A protein surface that mixes exposed aromatic rings and prolines with charged side chains poses an awkward problem: a binder must cover the greasy parts without stranding the charges away from water. This site on 2-hydroxychromene-2-carboxylate isomerase, from Hyphomicrobiales, is such a surface.

The target sequence: MTARIETYYDFRSPYAYFADYRVRKGNLGFADDVEWVGRPIFIDVILNLQNGRDPWAPYVDTLIPPKRAYLMADIRRMAEFYGAPCRPSWKCPARPNQVPALCVASLLSGPTEKIFRSAIFDGLWHEQKDISHPAVLRELLSRAGGDPALLEQAGDPSVHDALTQQTVQAYQSGVFGTPTFVWNGEIFFGADRLDVLAWKINRAARQPA

The starting design, a 65-residue minibinder with three helices and a loop for a tail: LEGMTREELKEYYRAKARELEAAGPEEIDRIRSLQLLLHDIMAEINKKATPEELEDDVEFNPIYV

Folding the sequences together gives this model.
């Protein structure tokens, strides 16, 4: 039986990019094929809810200075450690709005969603593309084999509203950050938990109910 | 937004953030529009930033983890 792994992500999370890169690169120790299911969410909504704020409140970074300094350094070294191509923001002044890309992703499923998600991550973190630009989104959607009509559909306010609601529901189910992997109701947080996830799934497959 | 200076954009962001915080929970369309606008303003602020400003300006360069 193929294990089904839900992946909660926002494109603006560098660790979500590292997880996507690691999954694509493989060699994570999964004994059998698994089904990867993408779940785009708004990370700022998740973080607002953690701080007891309305999901739609303007997000305020609450990291204390030493933790922020640690994370900036860790992003650099984990990119190097994983071999993930990463053009850090201090060398690229633009940080595009990722919301339109998340809305497009929320309308996709299966292989199309997976290819599109990876293309957007690469576009943002490696290729320095403006992923908020409609022409970029159209190209990456086309590369994934997606219906070009979805680009206009993703601009409908109801799509944003649905994705916000899905994000709140993810938080209520225990998703507190990205990347988050869920298998059989068990949560694994962080790109550095993928090996543990593989170990757990392999072990379960060897121990029949 | 392209024609605004970085400091004008920061002032605009703060004004719209105050509008968003003041919005009633039933004002769904207004909340969504303000949220979308705030994302666009922040992207433009960062597009106009030097590398030093990106590192120093925590208010407009949050880390999402």
């Amino acid at each position: 039986m193929t294990a089904r792994i839900e992946t909660y992500y926002d494109f603006r999370s560098p660790y979500a990019y590292f997880a996507d890169y690691r999954v694509r690169k493989g060699n994570l120790g999964f004994a059998d094929d698994v089904e990867w299911v993408g779940r785009p969410i708004f990370i700022d909504v998740i973080l607002n809810l953690q701080n007891g704020r309305d999901p739609w409140a303007p997000y305020v970074d609450t990291l204390i200075p030493p933790k922020r300094a640690y994370l900036m350094a860790d992003i650099r070294r984990m990119a190097e450690f994983y071999g993930a191509p990463c053009r850090p923001s201090w060398k690229c002044p633009a940080r595009p709005n990722q919301v339109p890309a998340l809305c497009v992703a929320s309308l996709l499923s299966g292989p199309t969603e997976k290819i599109f998600r990876s293309a957007i991550f690469d576009g943002l973190w490696h290729e320095q593309k403006d992923i908020s630009h409609p022409a970029v989104l159209r190209e990456l959607l086309s590369r994934a084999g997606g219906d070009p009509a979805l680009l206009e559909q993703a601009g409908d306010p109801s799509v944003h509203d649905a994705l916000t609601q899905q994000t709140v529901q993810a938080y209520q189910s225990g998703v507190f950050g990205t990347p988050t992997f869920v298998w059989n109701g068990e949560i694994f947080f962080g790109a550095d938990r993928l090996d543990v996830l593989a170990w757990k799934i392999n072990r379960a497959a060897r121990q029949p109910a | 937004l392209e024609g605004m200076t970085r400091e004008e954009l920061k002032e605009y962001y703060r004004a719209k953030a105050r509008e968003l915080e003041a919005a009633g929970p039933e004002e769904i369309d207004r909340i969504r529009s303000l949220q979308l606008l705030l994302h666009d303003i922040m992207a433009e602020i960062n597009k106009k930033a030097t590398p030093e400003e990106l590192e120093d300006d925590v208010e407009f360069n949050p880390i999402y983890v």

All structures and binding changes here were computed, not measured in the lab. Every mutation was made in the binder, on the running best at the time.

Round 1 tried I28→T in helix 2, where the isoleucine only grazed target D161. Following this mutation, the target was predicted to be bound about as well as by the starting design. Threonine made no lasting contact, but there was probably little to lose. I28 stayed.

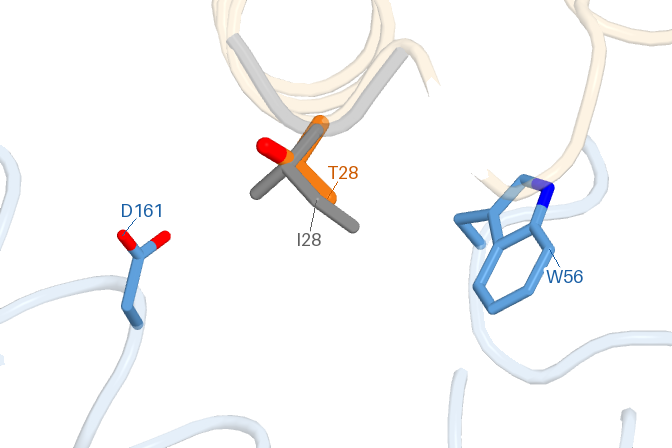
I28→T, with the old side chain in gray, the new one in orange, and target W56 and D161 in blue. Dashes in these pictures mark polar contacts in a single prediction; the text goes by what most predictions agree on, which may be fewer bonds.

Round 2 made E21→I in helix 1, replacing a glutamate that formed a salt bridge with target R53 and lay against target P58. In silico, this lowered affinity sharply. No reliable binding geometry emerged, so the loss of the charge pair is only a plausible cause.

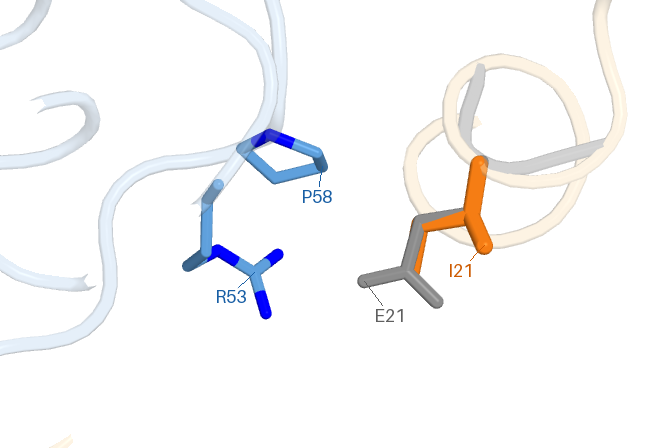
E21→I laid onto the earlier design's pose, with target R53 and P58.

Round 3 tested L36→Q in helix 2, where leucine rested on target H160. The variant's affinity was estimated to be far below that of the running best. The binder could not be placed with confidence; perhaps this spot needs a nonpolar side chain.

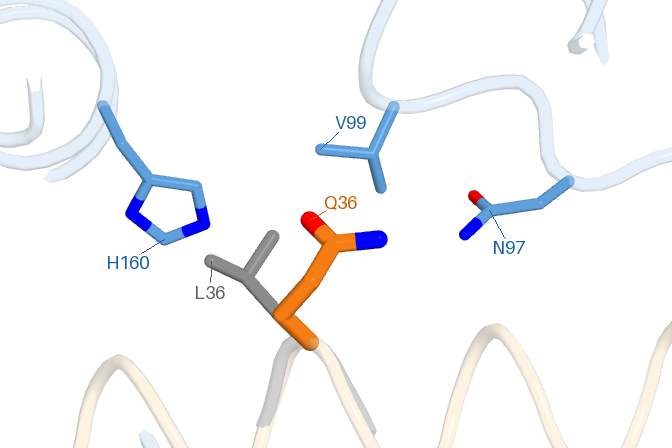
L36→Q laid onto the earlier design's pose, with target N97, V99 and H160.

Round 4 combined A43→D in helix 2 with E55→W in helix 3. The alanine sat against target P96 and N97, and the glutamate paired with target R76. With both applied, predicted binding weakened greatly. The complex was too uncertain to interpret, and either mutation could have been responsible.

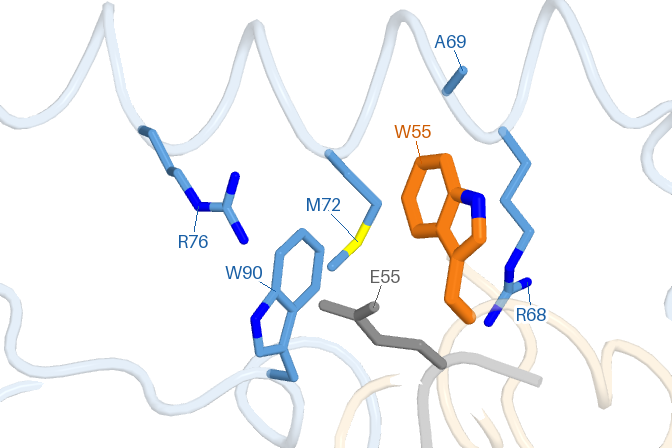
E55→W near target R68, M72, R76 and W90.

Round 5 introduced I31→K in helix 2, where isoleucine leaned on target W56. In the modelled complex, the variant bound more favorably than the running best. Lysine kept that contact and added a salt bridge to target D54, probably because its carbon chain can lie along a ring while its charged tip reaches an acid. K31 was carried forward.

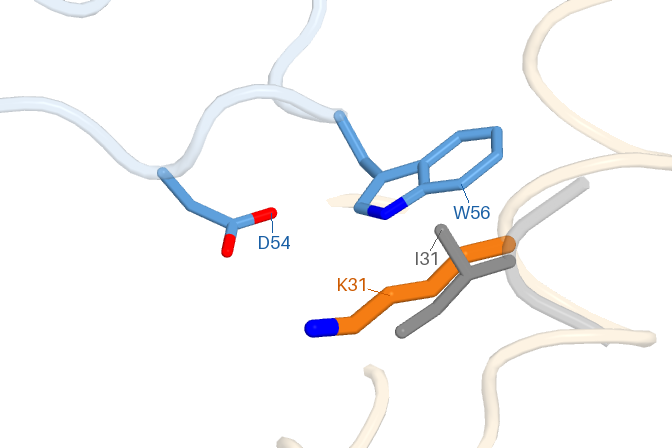
I31→K beside target D54 and W56.

Round 6 made V65→A at the tail's tip, which touched target Y15 and L71. Afterward, the target was expected to be held about as well as before. Alanine retained only the contact with target L71, suggesting that the extra bulk mattered little. The running best kept V65.

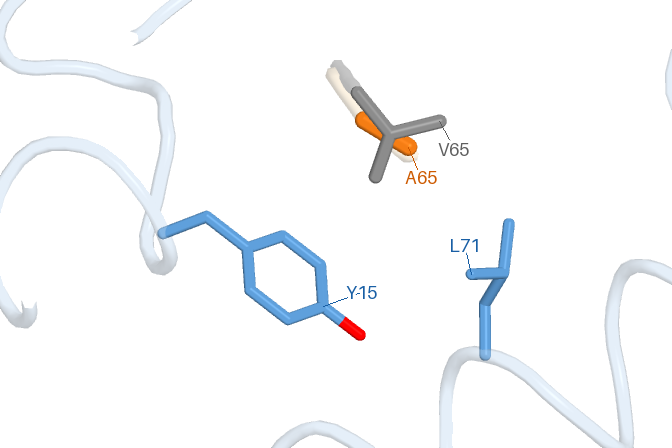
V65→A with target Y15 and L71.

Round 7 paired I28→N with Q35→E in helix 2. I28 now rested on target W56, while Q35 just brushed target P55, W56 and H160. By computation, the pair lowered affinity. E35 settled against target W56, but N28 had no stable partner. Lost nonpolar contact or a new acid near the target's acids might explain the drop.

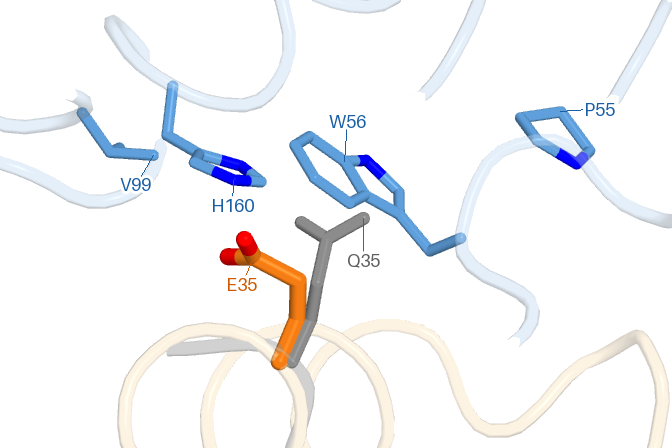
Q35→E among target P55, W56, V99 and H160.

Round 8 combined A49→S, at a loop position with no regular target contact, and V65→A, where valine still touched target Y15 and L71. Estimated affinity rose above that of the running best, and both were kept. S49 found no partner, A65 met target L63, and binder I63 gained a backbone hydrogen bond to target Y59. Since V65→A alone had been neutral, serine or the combination may have shifted the tail, though the contacts do not show how.

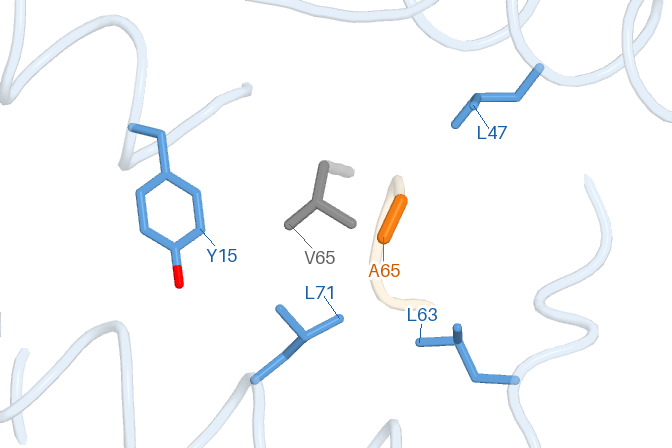
V65→A with target Y15, L47, L63 and L71.

Round 9 tried Q35→W. The glutamine by then lay against target W56 and hydrogen-bonded to target H160. With tryptophan in place, binding was predicted to strengthen. The broad ring touched target F42, W56 and V99, likely covering this nonpolar patch more fully, and binder M42 gained contact with target Y59. W35 joined the running best.

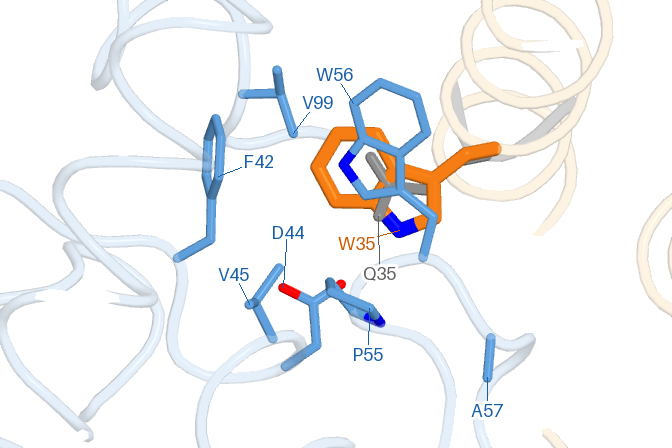
Q35→W among target F42, D44, W56 and V99.

Round 10 made W35→R, replacing the ring that spanned target F42, W56 and V99. The modelled variant bound about as favorably as the running best. Arginine still touched both target aromatics, formed a salt bridge with target D44 and hydrogen-bonded to target H160. Polar bonds apparently made up for lost packing, and W35 stayed.

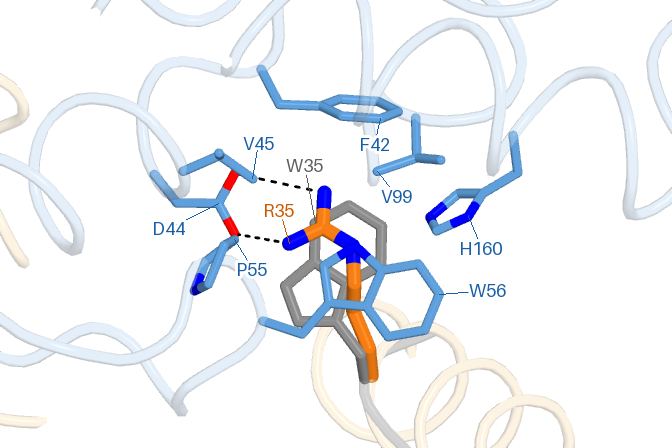
W35→R with target F42, D44, W56 and H160.

Round 11 joined R32→E in helix 2 to E55→L. The arginine paired with target D161 and lay along target W56 and P157; E55 now only skimmed target M72. Following these mutations, the target was predicted to be bound far less well. E32 kept the packing and hydrogen-bonded to target H160, and L55 rested on target M72. Putting an acid in place of the salt bridge is a likely culprit, but it was not tested alone.

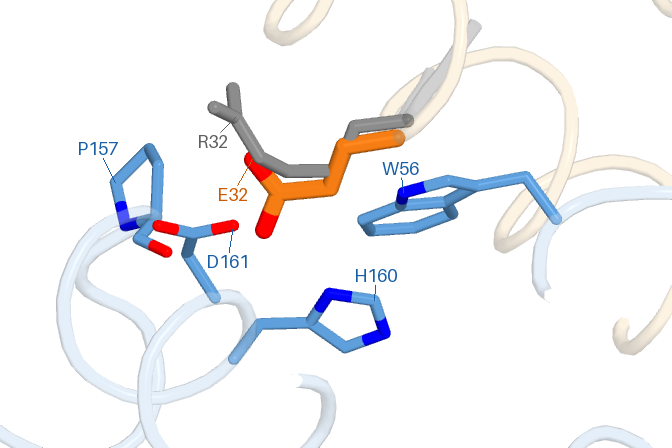
R32→E beside target W56, P157, H160 and D161.

Round 12 tested K31→L with P62→R. The lysine linked target D54 and W56, while the tail's proline touched target Y59 and made a backbone hydrogen bond to target R12. In silico, the pair reduced affinity. Leucine lost the salt bridge, and arginine traded the bond to target R12 for one to the backbone of target Y59. The missing charge at position 31 fits round 5, although either mutation could have contributed.

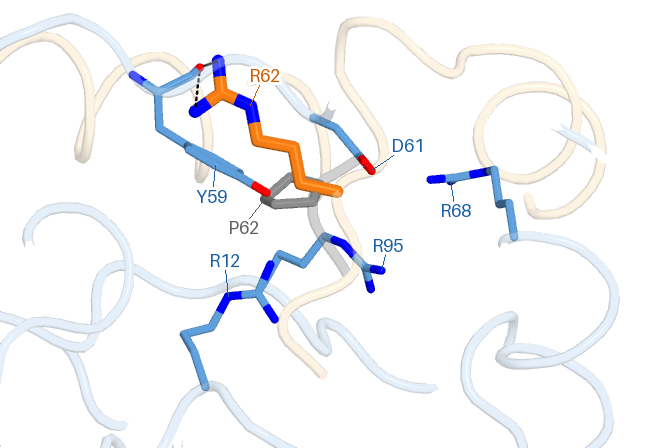
P62→R near target R12, Y59, D61, R68 and R95.

Round 13 made E52→Q in helix 3, at a residue with no persistent target contact. Affinity was estimated to be close to that of the running best. Glutamine did not engage the target either, which probably explains the result, and it was not kept.

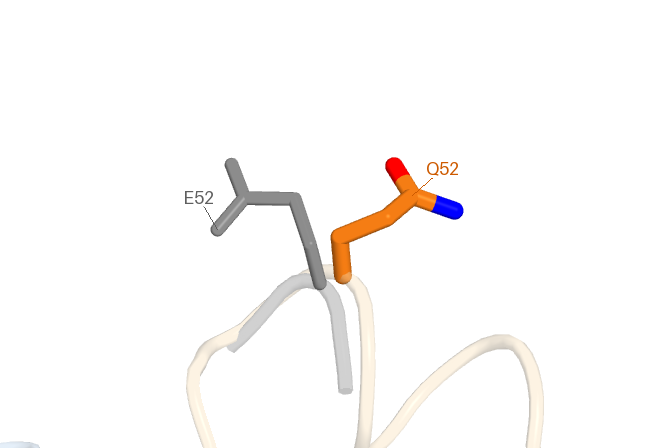
E52→Q, with no target residue near enough to draw.

Round 14 tried A17→L in helix 1, where alanine sat against target P58. With this applied, computed binding weakened. Leucine still touched the proline, but binder L38 lost it and binder M42 lost target Y59. The larger side chain may have wedged the surfaces apart.

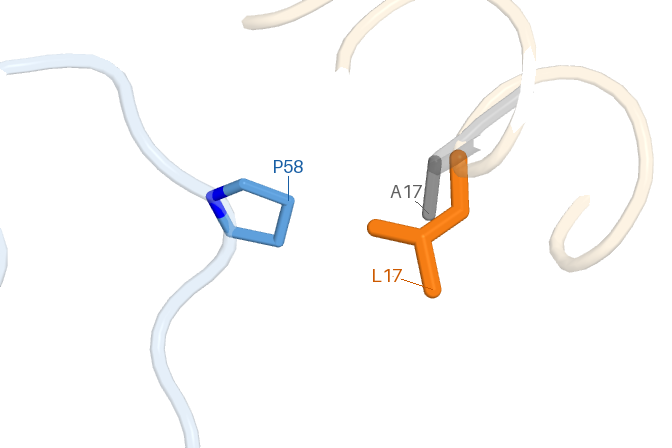
A17→L against target P58.

Round 15 combined L20→F in helix 1 with P62→M. The leucine touched target P58, and the proline engaged target R12 and Y59. In the modelled complex, binding was about as favorable as before. Phenylalanine spread across target D54, W56, A57 and P58, and methionine preserved the proline's contacts. Losses elsewhere, including K31's packing against target W56, may have offset the gains. Neither was kept.

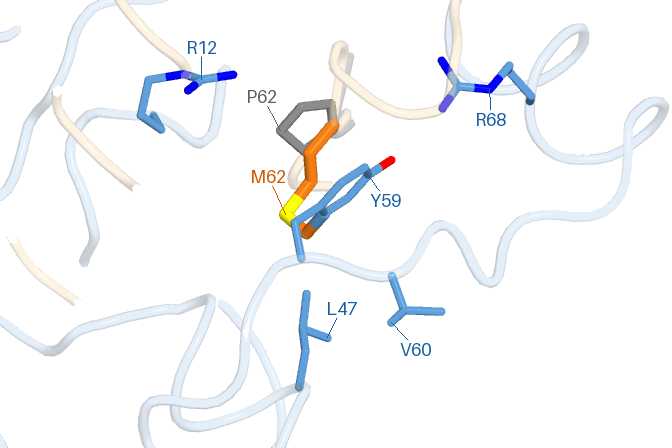
P62→M near target R12, L47, Y59, V60 and R68.

Round 16 made K31→Y, replacing the lysine that paired with target D54 and lay on target W56. Following the swap, the target was expected to be bound less well. Tyrosine touched both and hydrogen-bonded to the aspartate, suggesting that a neutral hydrogen bond was a poor substitute for positive charge here.

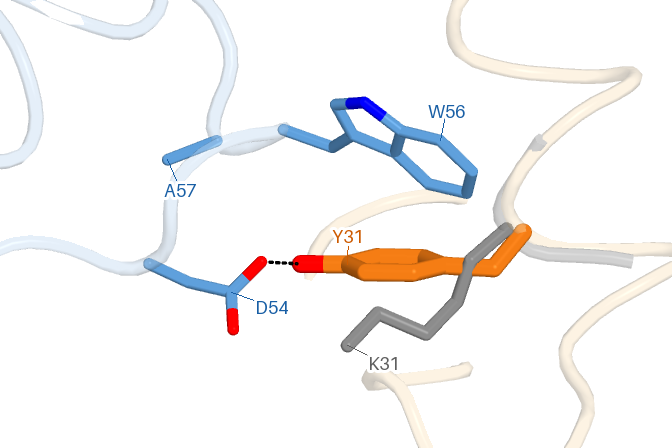
K31→Y with target D54, W56 and A57.

Round 17 paired A17→F with M42→T in helix 2. The alanine touched target P58, and the methionine target Y59. By computation, affinity fell. Phenylalanine reached target P58 and V60, while threonine lost hold of the target. Crowding at position 17 would agree with round 14, but the shorter residue at 42 could also be responsible.

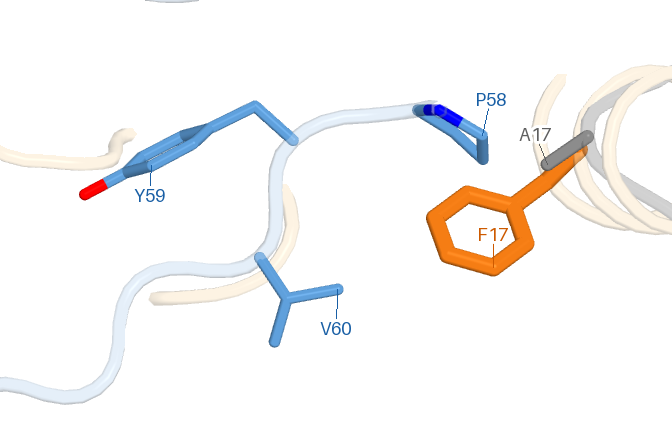
A17→F beside target P58, Y59 and V60.

Round 18 tested W35→F at the patch formed by target F42, W56 and V99. Estimated affinity stayed near that of the running best. Phenylalanine touched target D44, W56 and H160, so a smaller ring seemed able to serve through somewhat different contacts. W35 remained.

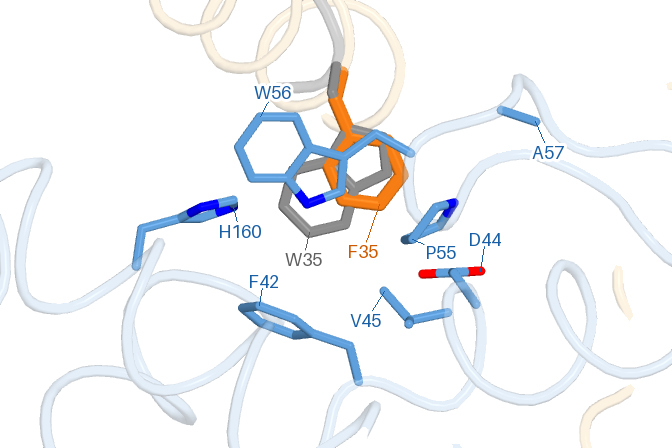
W35→F among target F42, D44, W56 and H160.

The best design overall came from round 9 and carried I31→K, Q35→W, A49→S and V65→A. It was predicted to bind far better than the start, with a confidently modelled interface.

Its sequence: LEGMTREELKEYYRAKARELEAAGPEEIDRKRSLWLLLHDIMAEINKKSTPEELEDDVEFNPIYA

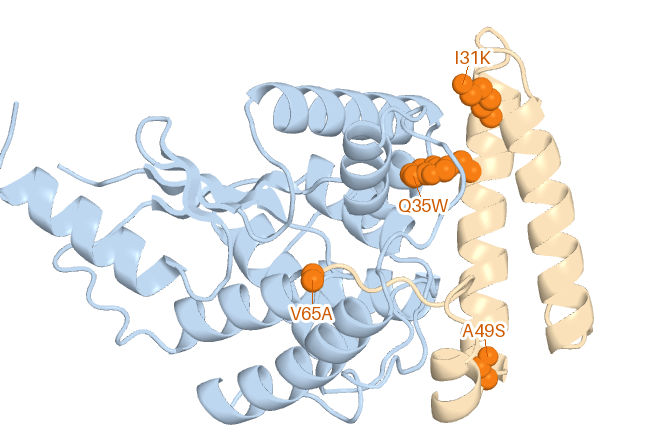
The final complex, with the target in pale blue, the binder in pale orange and side chains that differ from the start as orange spheres.

For this target, the predictions favor a binder whose helix 2 surrounds target W56 and answers the nearby acids with long, positive side chains: lysine at 31 for target D54 and, less certainly, arginine at 32 for target D161. Binder position 35 suits a large side chain with a flat face, with tryptophan, phenylalanine and arginine faring alike. The predictions also favor leucine at 36 against target V99 and H160, and glutamate at 21 and a small residue at 17 beside target P58. Binder H39, D40, I63 and Y64 supplied further modelled contacts but were never varied, while S49 and A65 helped as a pair.

The things to avoid, by the same predictions, are an uncharged residue at 31, bulk at 17, isoleucine at 21 and glutamine at 36. Acids at binder positions 32, 35 and 43 also look risky, although each was tried only alongside another mutation.